The target is a peptidase A2 domain-containing protein from unclassified Candidatus Bathyarchaeota.

Target sequence: MIVKAEVTLKGLRGSEKCRALVDTGAIMTVVDRSLAEAIGVTYTSRKRSLTSATGHKLVGEIAIVRELTVEDEVLDYEKVLVVEFDGEVKKALRKLDVNDSIILGVTSVELASFLPDTTTGKLRKIEAFLF

Starting minibinder: HSDEEQRRRAREYARKFRRLYLKAEWYADIFDSPDIKELKPRFHEAFERLREEVRRGGRVDDDLLRELEELAREFHEEMERLLRELEEAQAAQQ

Structure prediction before any mutation:
Amino acid sequence: MIVKAEVTLKGLRGSEKCRALVDTGAIMTVVDRSLAEAIGVTYTSRKRSLTSATGHKLVGEIAIVRELTVEDEVLDYEKVLVVEFDGEVKKALRKLDVNDSIILGVTSVELASFLPDTTTGKLRKIEAFLF
Amino acid sequence: HSDEEQRRRAREYARKFRRLYLKAEWYADIFDSPDIKELKPRFHEAFERLREEVRRGGRVDDDLLRELEELAREFHEEMERLLRELEEAQAAQQ
């Protein structure tokens, strides 16, 4: 099953709660520029590229979200990649019944103490201490 | 029962402090900030002590917890300063 999660992004200008696709092929959480601007992120002027699970190369700017909540776990100063999502990416996300402006990456998921569970299509919280 | 609860709390602290330690590493690289760079080895040393206490299943020392809380406070203060500086510089370019 496709894995989805509830996330809340909180920035300088606002907050957005949404259902996000969990993409284990994306090392970093990716946020569409329009959503990033709406909540108010802080850009670092550092560029980066990453490859999603579908093989798409995403190029963008590293930014910091003041608070990213994954389910019930809060991540302060979360590093994200801000990208201009094209219409095809947005359409694909909407067909999956997820928000069309965010892809939750593996580093954010693991840092929040979750693992994706493809059997249930949800995140599973890790109770064991992993170092 | 009390011992199991203490171990559970210790694991919770370890998870939360691990998040801060990793972010200190990330942002020392990104910002080239002397204050973040100075915090990084202090986080590392405190985190290793916490990890060992959690591994042994023992009670986390109160002085270690206080040190961890102080490191977290210092990190948040420096991050806010750095982010405000970036935000102000970006606004001035508009």
């Amino acid at each position: 099953m496709i894995v989805k999660a509830e996330v809340t992004l909180k920035g300088l200008r606002g907050s957005e709660k949404c259902r996000a696709l969990v993409d284990t092929g994306a090392i970093m959480t990716v946020v569409d520029r329009s959503l990033a601007e709406a909540i108010g992120v802080t850009y670092t002027s550092r560029k980066r590229s990453l490859t999603s699970a579908t093989g798409h190369k995403l190029v963008g700017e590293i930014a910091i979200v003041r608070e990213l909540t994954v389910e019930d776990e809060v991540l302060d100063y979360e590093k994200v990649l801000v990208v201009e999502f094209d219409g095809e990416v947005k359409k694909a996300l909407r067909k999956l019944d997820v928000n069309d402006s965010i892809i939750l990456g593996v580093t954010s998921v693991e840092l929040a103490s979750f693992l994706p569970d493809t059997t249930t299509g949800k995140l599973r919280k890790i109770e064991a201490f992993l170092f | 029962h009390s011992d199991e609860e203490q171990r559970r709390r210790a694991r919770e602290y370890a998870r939360k402090f691990r998040r801060l330690y990793l972010k200190a590493e990330w942002y020392a690289d990104i910002f080239d900030s002397p204050d973040i760079k100075e915090l990084k080895p202090r986080f590392h040393e405190a985190f290793e002590r916490l990890r060992e206490e959690v591994r042994r299943g023992g009670r986390v020392d109160d002085d270690l917890l206080r040190e961890l809380e102080e490191l977290a406070r210092e990190f948040h203060e420096e991050m806010e300063r750095l982010l405000r500086e970036l935000e102000e510089a970006q606004a001035a370019q508009q």

Every structure and effect on binding described here is a computed, presumably reasonable guess, and none has been measured.

We begin with p.Arg19Tyr/p.Glu87Ile. Arg19, in the binder's first helix, forms a salt bridge with target Glu73, rests against Leu75, and hydrogen-bonds to Ser113 and the backbone of Leu111 and Ala112. Glu87, in helix 3, pairs with target Arg66 and bonds to Thr42. The candidate is predicted to be severely damaging. Tyr19 keeps target Leu75 and bonds to Asp76, while Ile87 merely leans on Thr42. Losing charge pairing on both helices is the likely cost.

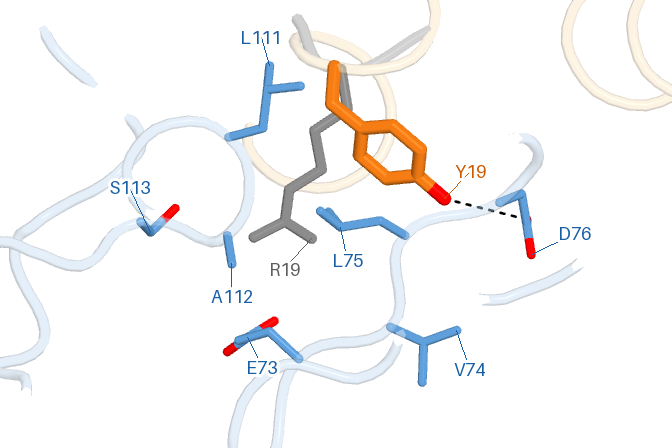
Position 19 in p.Arg19Tyr, near target Glu73, Leu75 and Asp76, with the old side chain gray, the new one orange and target residues blue. Each close-up shows one of several predicted models, with close polar atoms joined by dashes; the discussion ignores those that don't recur across predictions.

Next is p.Arg19Leu/p.Phe31Trp/p.Phe47Arg. Besides Arg19, this replaces Phe31, which lies against target Ile64, and Phe47 of helix 2, against target Phe131. The prediction is strongly deleterious. Trp31 adds target Thr44, Arg47 finds no stable partner, and Leu19 keeps only nonpolar contacts. Arg19's missing polar network is again a suspect.

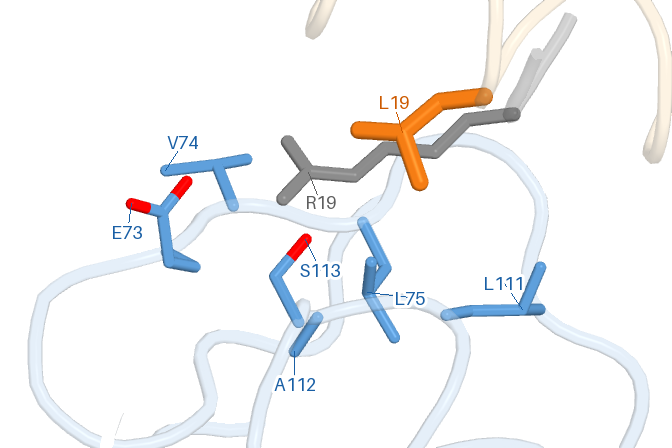
p.Arg19Leu beside target Glu73, Leu75 and Leu111.

In p.Arg18Lys/p.Phe75Leu/p.His76Glu, the outgoing Arg18 only grazes target Leu111 and Leu130. Binder Phe75 and His76 both flank target Tyr77, and His76 also bonds to target Asp76. This set is predicted to be damaging. Lys18 stays peripheral, and both helix 3 replacements disengage. Probably leucine falls short of the ring, while glutamate is repelled by the target's aspartate.

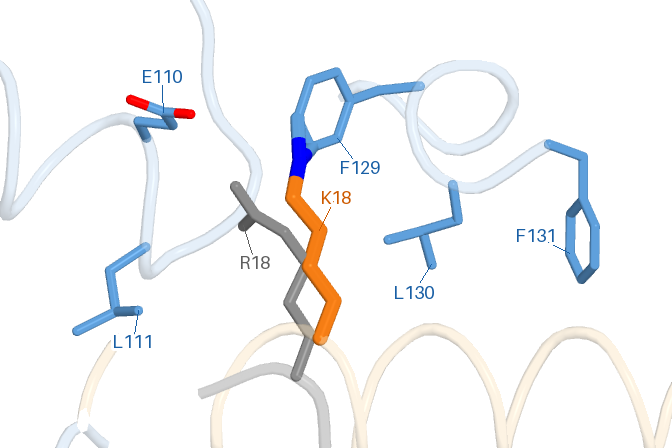
p.Arg18Lys with target Leu111 and Leu130.

Now take p.Phe31Tyr/p.Gln90Val, which alters the contact with target Ile64 and removes Gln90's hydrogen bond to the backbone of target Tyr43. The predicted effect is neutral. Both new side chains only skim the target, suggesting that neither original contact is essential.

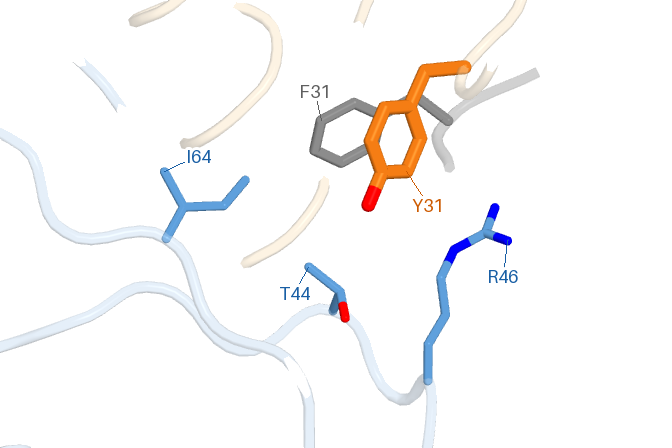
p.Phe31Tyr near target Thr44, Arg46 and Ile64.

With p.Arg15Lys/p.Met79Glu, we replace an arginine bonded to the backbone of target Glu127 and a methionine lying against target Tyr77. The pair is predicted to be tolerated. Glu79 hardly reaches the tyrosine, but Lys15 gains a salt bridge with target Glu73, which may compensate.

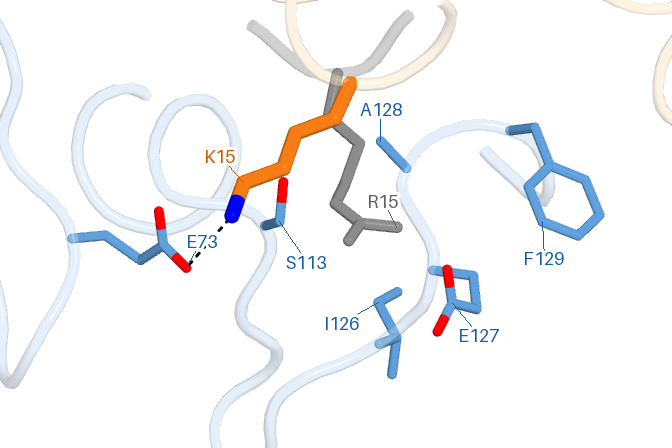
p.Arg15Lys with target Glu73 and Glu127.

Arg15 changes again in p.Arg15Ser/p.Lys23Ile/p.Glu80Tyr. Lys23 pairs with target Glu78 and bonds to the backbone of Asp76 and Tyr77; Glu80 pairs with target Arg66 and bonds to Tyr77. Here the prediction is deleterious. Ser15 nearly lets go, Ile23 meets target Leu111, and Tyr80 rests on target Tyr77. Nonpolar contact apparently cannot make up for the combined polar losses.

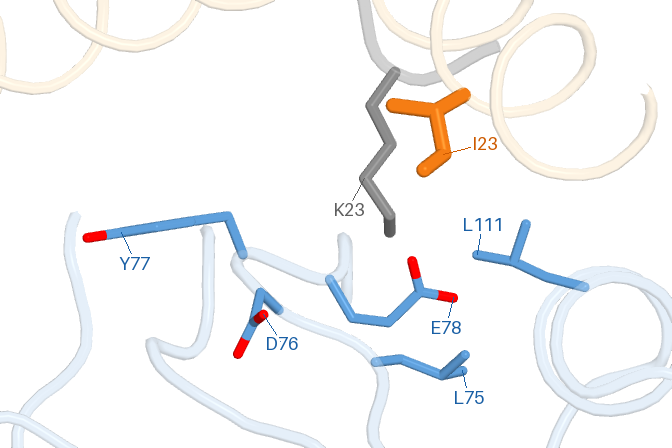
p.Lys23Ile among target Asp76, Tyr77, Glu78 and Leu111.

Consider p.Trp26Gln/p.Leu83Tyr. Trp26 covers target Lys79, Thr107 and Leu111, and Leu83 nestles among target Thr42, Ile64, Arg66 and Tyr77. This candidate is predicted to be highly damaging. Gln26 makes only glancing contact. Tyr83 keeps its neighbors and bonds to Thr42, but binder Tyr27 loses target Ile64. The cause could be position 26 giving up its contacts without replacement, or a hydroxyl fitting poorly at 83.

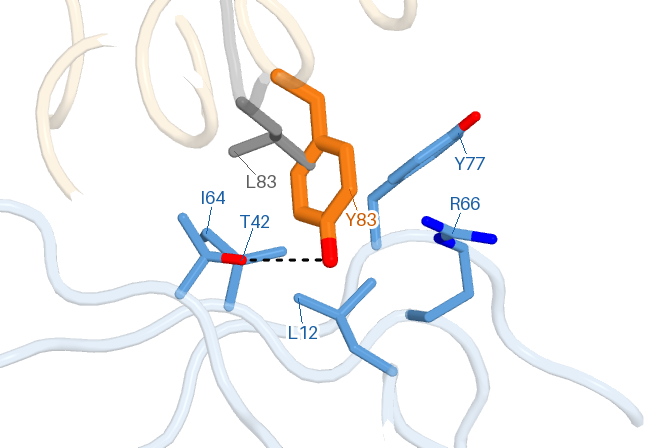
p.Leu83Tyr among target Thr42, Ile64, Arg66 and Tyr77.

Then comes p.Arg51Val/p.Gln90Arg. Arg51, in helix 2, lies against target Phe131, and Gln90 has its backbone bond to target Tyr43. The combination is predicted to be beneficial and becomes the parent sequence. Val51 scarcely reaches Phe131, whereas Arg90 lies along Tyr43 and forms a salt bridge with target Glu61. That new charge pair is the likeliest reason, though neither mutation is tried alone.

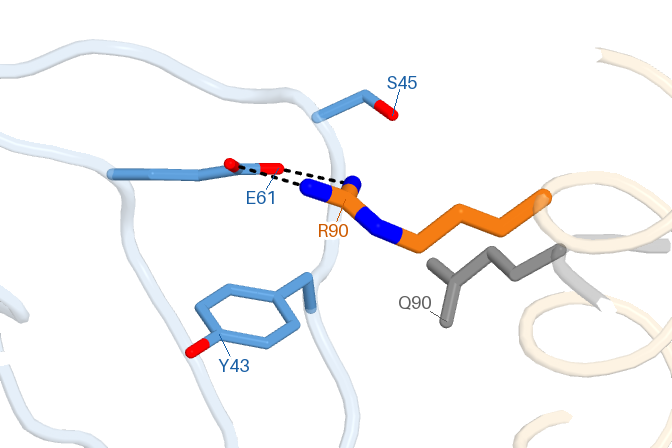
p.Gln90Arg with target Tyr43, Ser45 and Glu61.

On this parent sequence we try p.Tyr27Leu/p.Glu80Arg. Tyr27 sits against target Ile64 and Tyr77 and bonds to the latter's backbone, while Glu80 engages target Arg66 and Tyr77. A strongly deleterious effect is predicted. Both replacements lose nearly all contact. Leucine probably lacks the reach of tyrosine and cannot supply its hydrogen bond; how much the charge reversal adds is unclear.

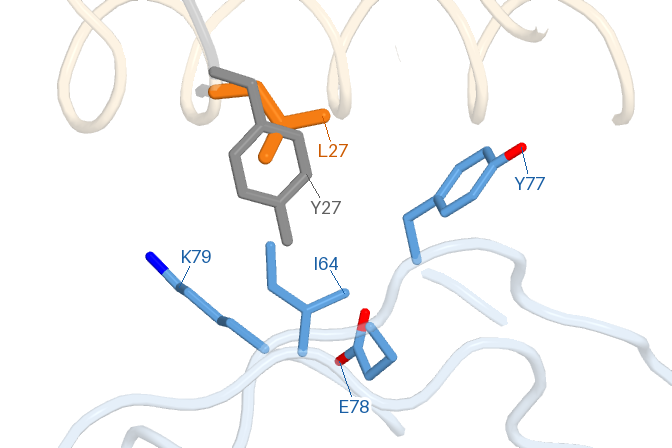
p.Tyr27Leu beside target Ile64 and Tyr77.

The candidate p.Lys23Arg/p.Asp61Ser changes the lysine paired with target Glu78 and a binder loop residue that makes no lasting contact. It is predicted to be damaging. Arg23 preserves the salt bridge and backbone bonds, and Ser61 stays clear of the target, so the contacts offer no explanation.

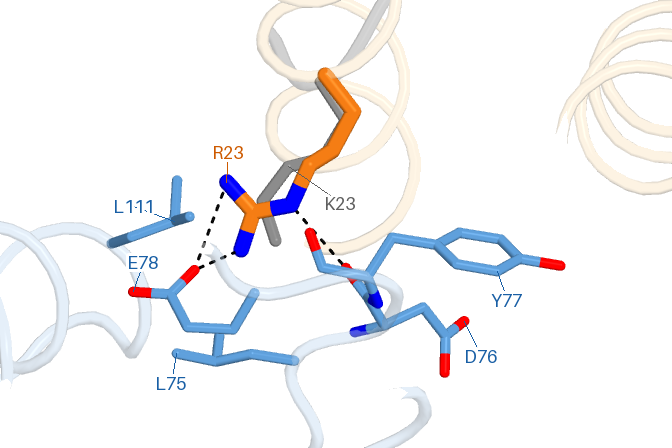
p.Lys23Arg with target Asp76, Tyr77 and Glu78.

We turn to p.Arg15His/p.Leu22Met/p.Met79Phe. In this parent sequence Arg15 pairs with target Glu127, Leu22 brushes target Leu111, and Met79 adjoins target Tyr77. The prediction comes out deleterious. His15 bonds to target Ser113 instead, Met22 settles against Leu111, and Phe79 keeps Tyr77. Binder Tyr27 loses its backbone bond there, so the added bulk may disturb that site.

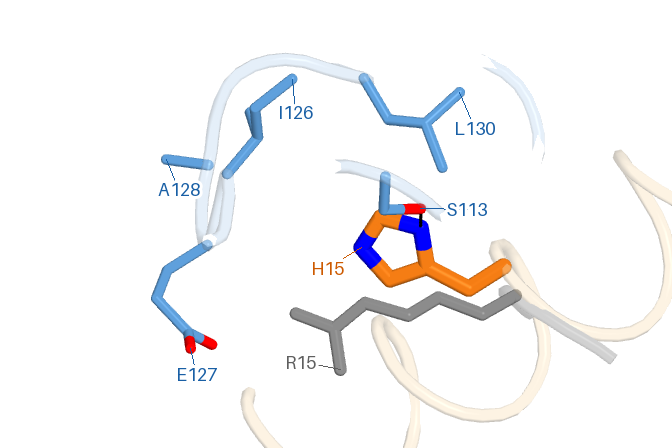
p.Arg15His near target Ser113, Ile126 and Glu127.

In p.Ile30Met/p.Glu80Arg/p.Leu83Arg, the outgoing Ile30 contacts target Arg46, while Glu80 and Leu83 both meet target Arg66 and Tyr77. These mutations together are predicted to be damaging. Met30 additionally reaches target Lys79, but Arg80 disengages and Arg83 touches only target Leu12 and Thr42. Position 83 probably suffers from putting a positive charge on a partly hydrophobic patch beside Arg66.

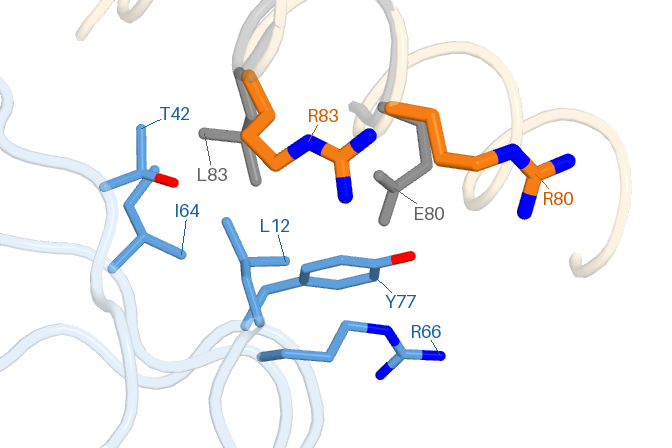
p.Leu83Arg and p.Glu80Arg near target Thr42, Ile64, Arg66 and Tyr77.

Now p.Trp26Glu/p.Ile30Met/p.Asp32Lys replaces the tryptophan over target Lys79, Thr107 and Leu111, the isoleucine at target Arg46, and a loop aspartate with no stable partner. The result is predicted to be advantageous, and all three mutations enter the parent sequence. Glu26 forms a salt bridge with Lys79, Met30 contacts both Arg46 and Lys79, and Lys32 stays free. Pairing with that lysine, which the neutral Gln26 could not do, plausibly helps, though the credit cannot be divided.

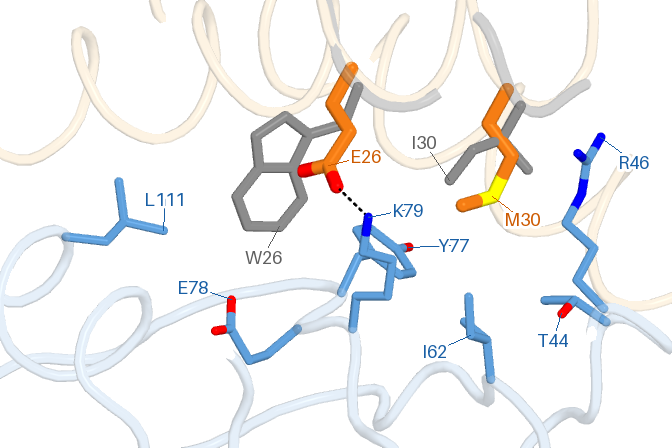
p.Ile30Met and p.Trp26Glu with target Arg46, Lys79 and Leu111.

From there, p.Lys23Arg/p.Glu26Phe/p.Arg55Leu alters the partners of target Glu78 and Lys79, plus a helix 2 residue that skims target Phe131. This is predicted to be deleterious. Arg23 keeps its salt bridge, but Phe26 and Leu55 hold no contact, and Met30 slips off Lys79. Releasing that lysine is a likely cost, although Arg23 has accompanied a predicted decline before.

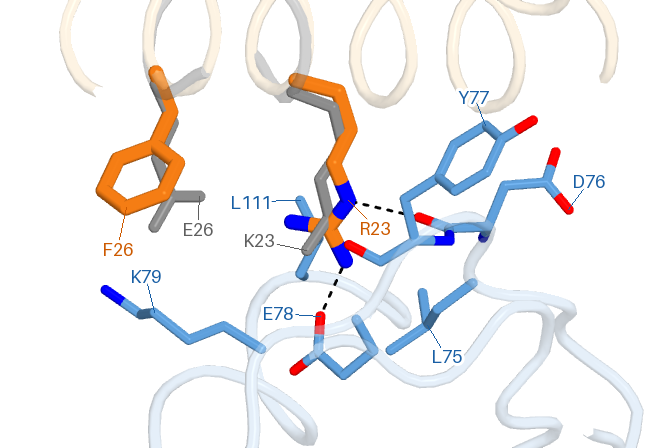
p.Lys23Arg and p.Glu26Phe beside target Tyr77, Glu78 and Lys79.

With p.Phe31Leu/p.Leu83Phe, two residues touching target Ile64 exchange side chains. The swap is predicted to be neutral. Leu31 makes only faint contact, while Phe83 retains target Thr42, Ile64, Arg66 and Tyr77. Position 83 seems to accept a ring when it is wholly nonpolar.

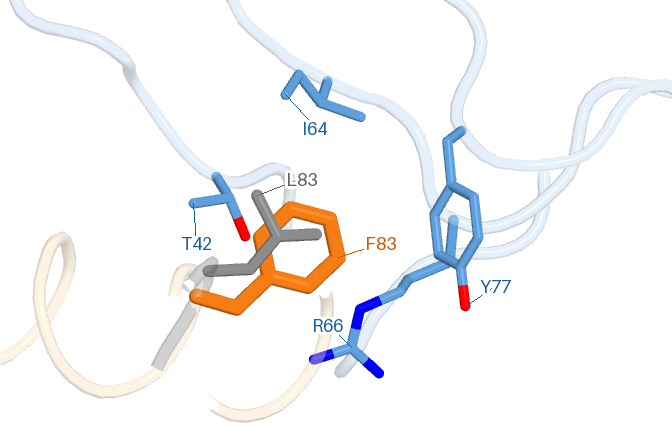
p.Leu83Phe among target Thr42, Ile64, Arg66 and Tyr77.

Next, p.Arg15Tyr/p.His76Met replaces Arg15, now paired with target Glu73 but close to the positive Lys125, and His76, beside target Tyr77. The prediction is that this is tolerated. Tyr15 bonds to the backbone of target Ala128, perhaps trading a salt bridge for less repulsion. Met76 preserves the histidine's Tyr77 contacts, as glutamate did not.

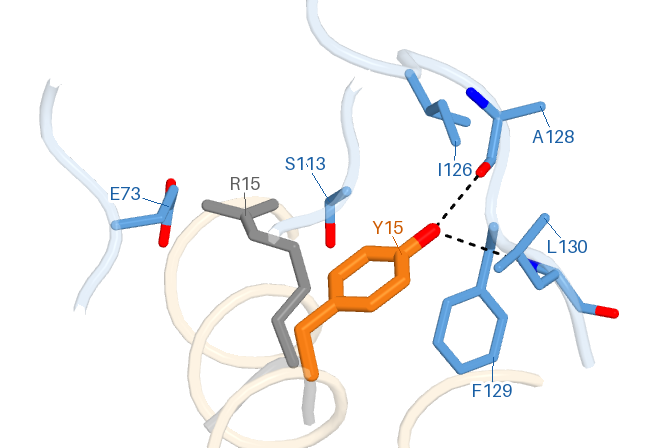
p.Arg15Tyr near target Glu73, Ile126 and Ala128.

In p.Arg19Lys/p.Glu80Arg, we revisit the network around target Glu73 and the salt bridge to target Arg66. The predicted outcome is neutral. Lys19 still pairs with Glu73 and bonds to the backbone of target Val74, suggesting that positive charge is what position 19 needs. Arg80 disengages again, so Glu80 looks dispensable here, and the earlier declines involving it may owe more to the accompanying mutations.

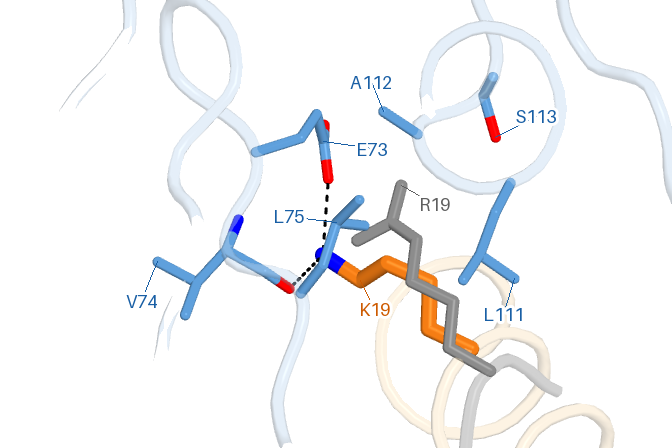
p.Arg19Lys with target Glu73, Val74, Leu75 and Leu111.

The best design overall carries p.Trp26Glu/p.Ile30Met/p.Asp32Lys/p.Arg51Val/p.Gln90Arg. Its interface is modelled with confidence, and it is predicted to improve on the start.

Final sequence: HSDEEQRRRAREYARKFRRLYLKAEEYADMFKSPDIKELKPRFHEAFERLVEEVRRGGRVDDDLLRELEELAREFHEEMERLLRELEEARAAQQ

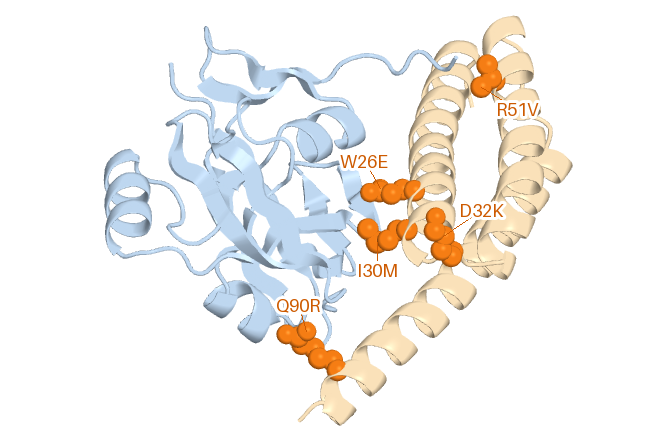
The final complex, with the target pale blue, the binder pale orange and the side chains that differ from the start as orange spheres.

So what does this target want? The predictions favor a binder whose first and third helices enclose target Ile64 and Tyr77, with tyrosine at binder position 27, leucine or phenylalanine at 83, phenylalanine at 75, and histidine or methionine at 76. Around that core they favor complementary charges: arginine or lysine at 19 for target Glu73, lysine at 23 for Glu78, glutamate at 26 with methionine at 30 for Lys79, glutamate at 87 for Arg66, and arginine at 90 for Glu61. Binder positions 15, 31, 79 and 80 each accept some substitution.

The predictions argue against uncharged residues at 19, a smaller nonpolar side chain at 27, glutamate at 76, tyrosine or arginine at 83, glutamine or phenylalanine at 26, and even the conservative arginine at 23. Since every candidate combines mutations, each of these preferences remains an inference.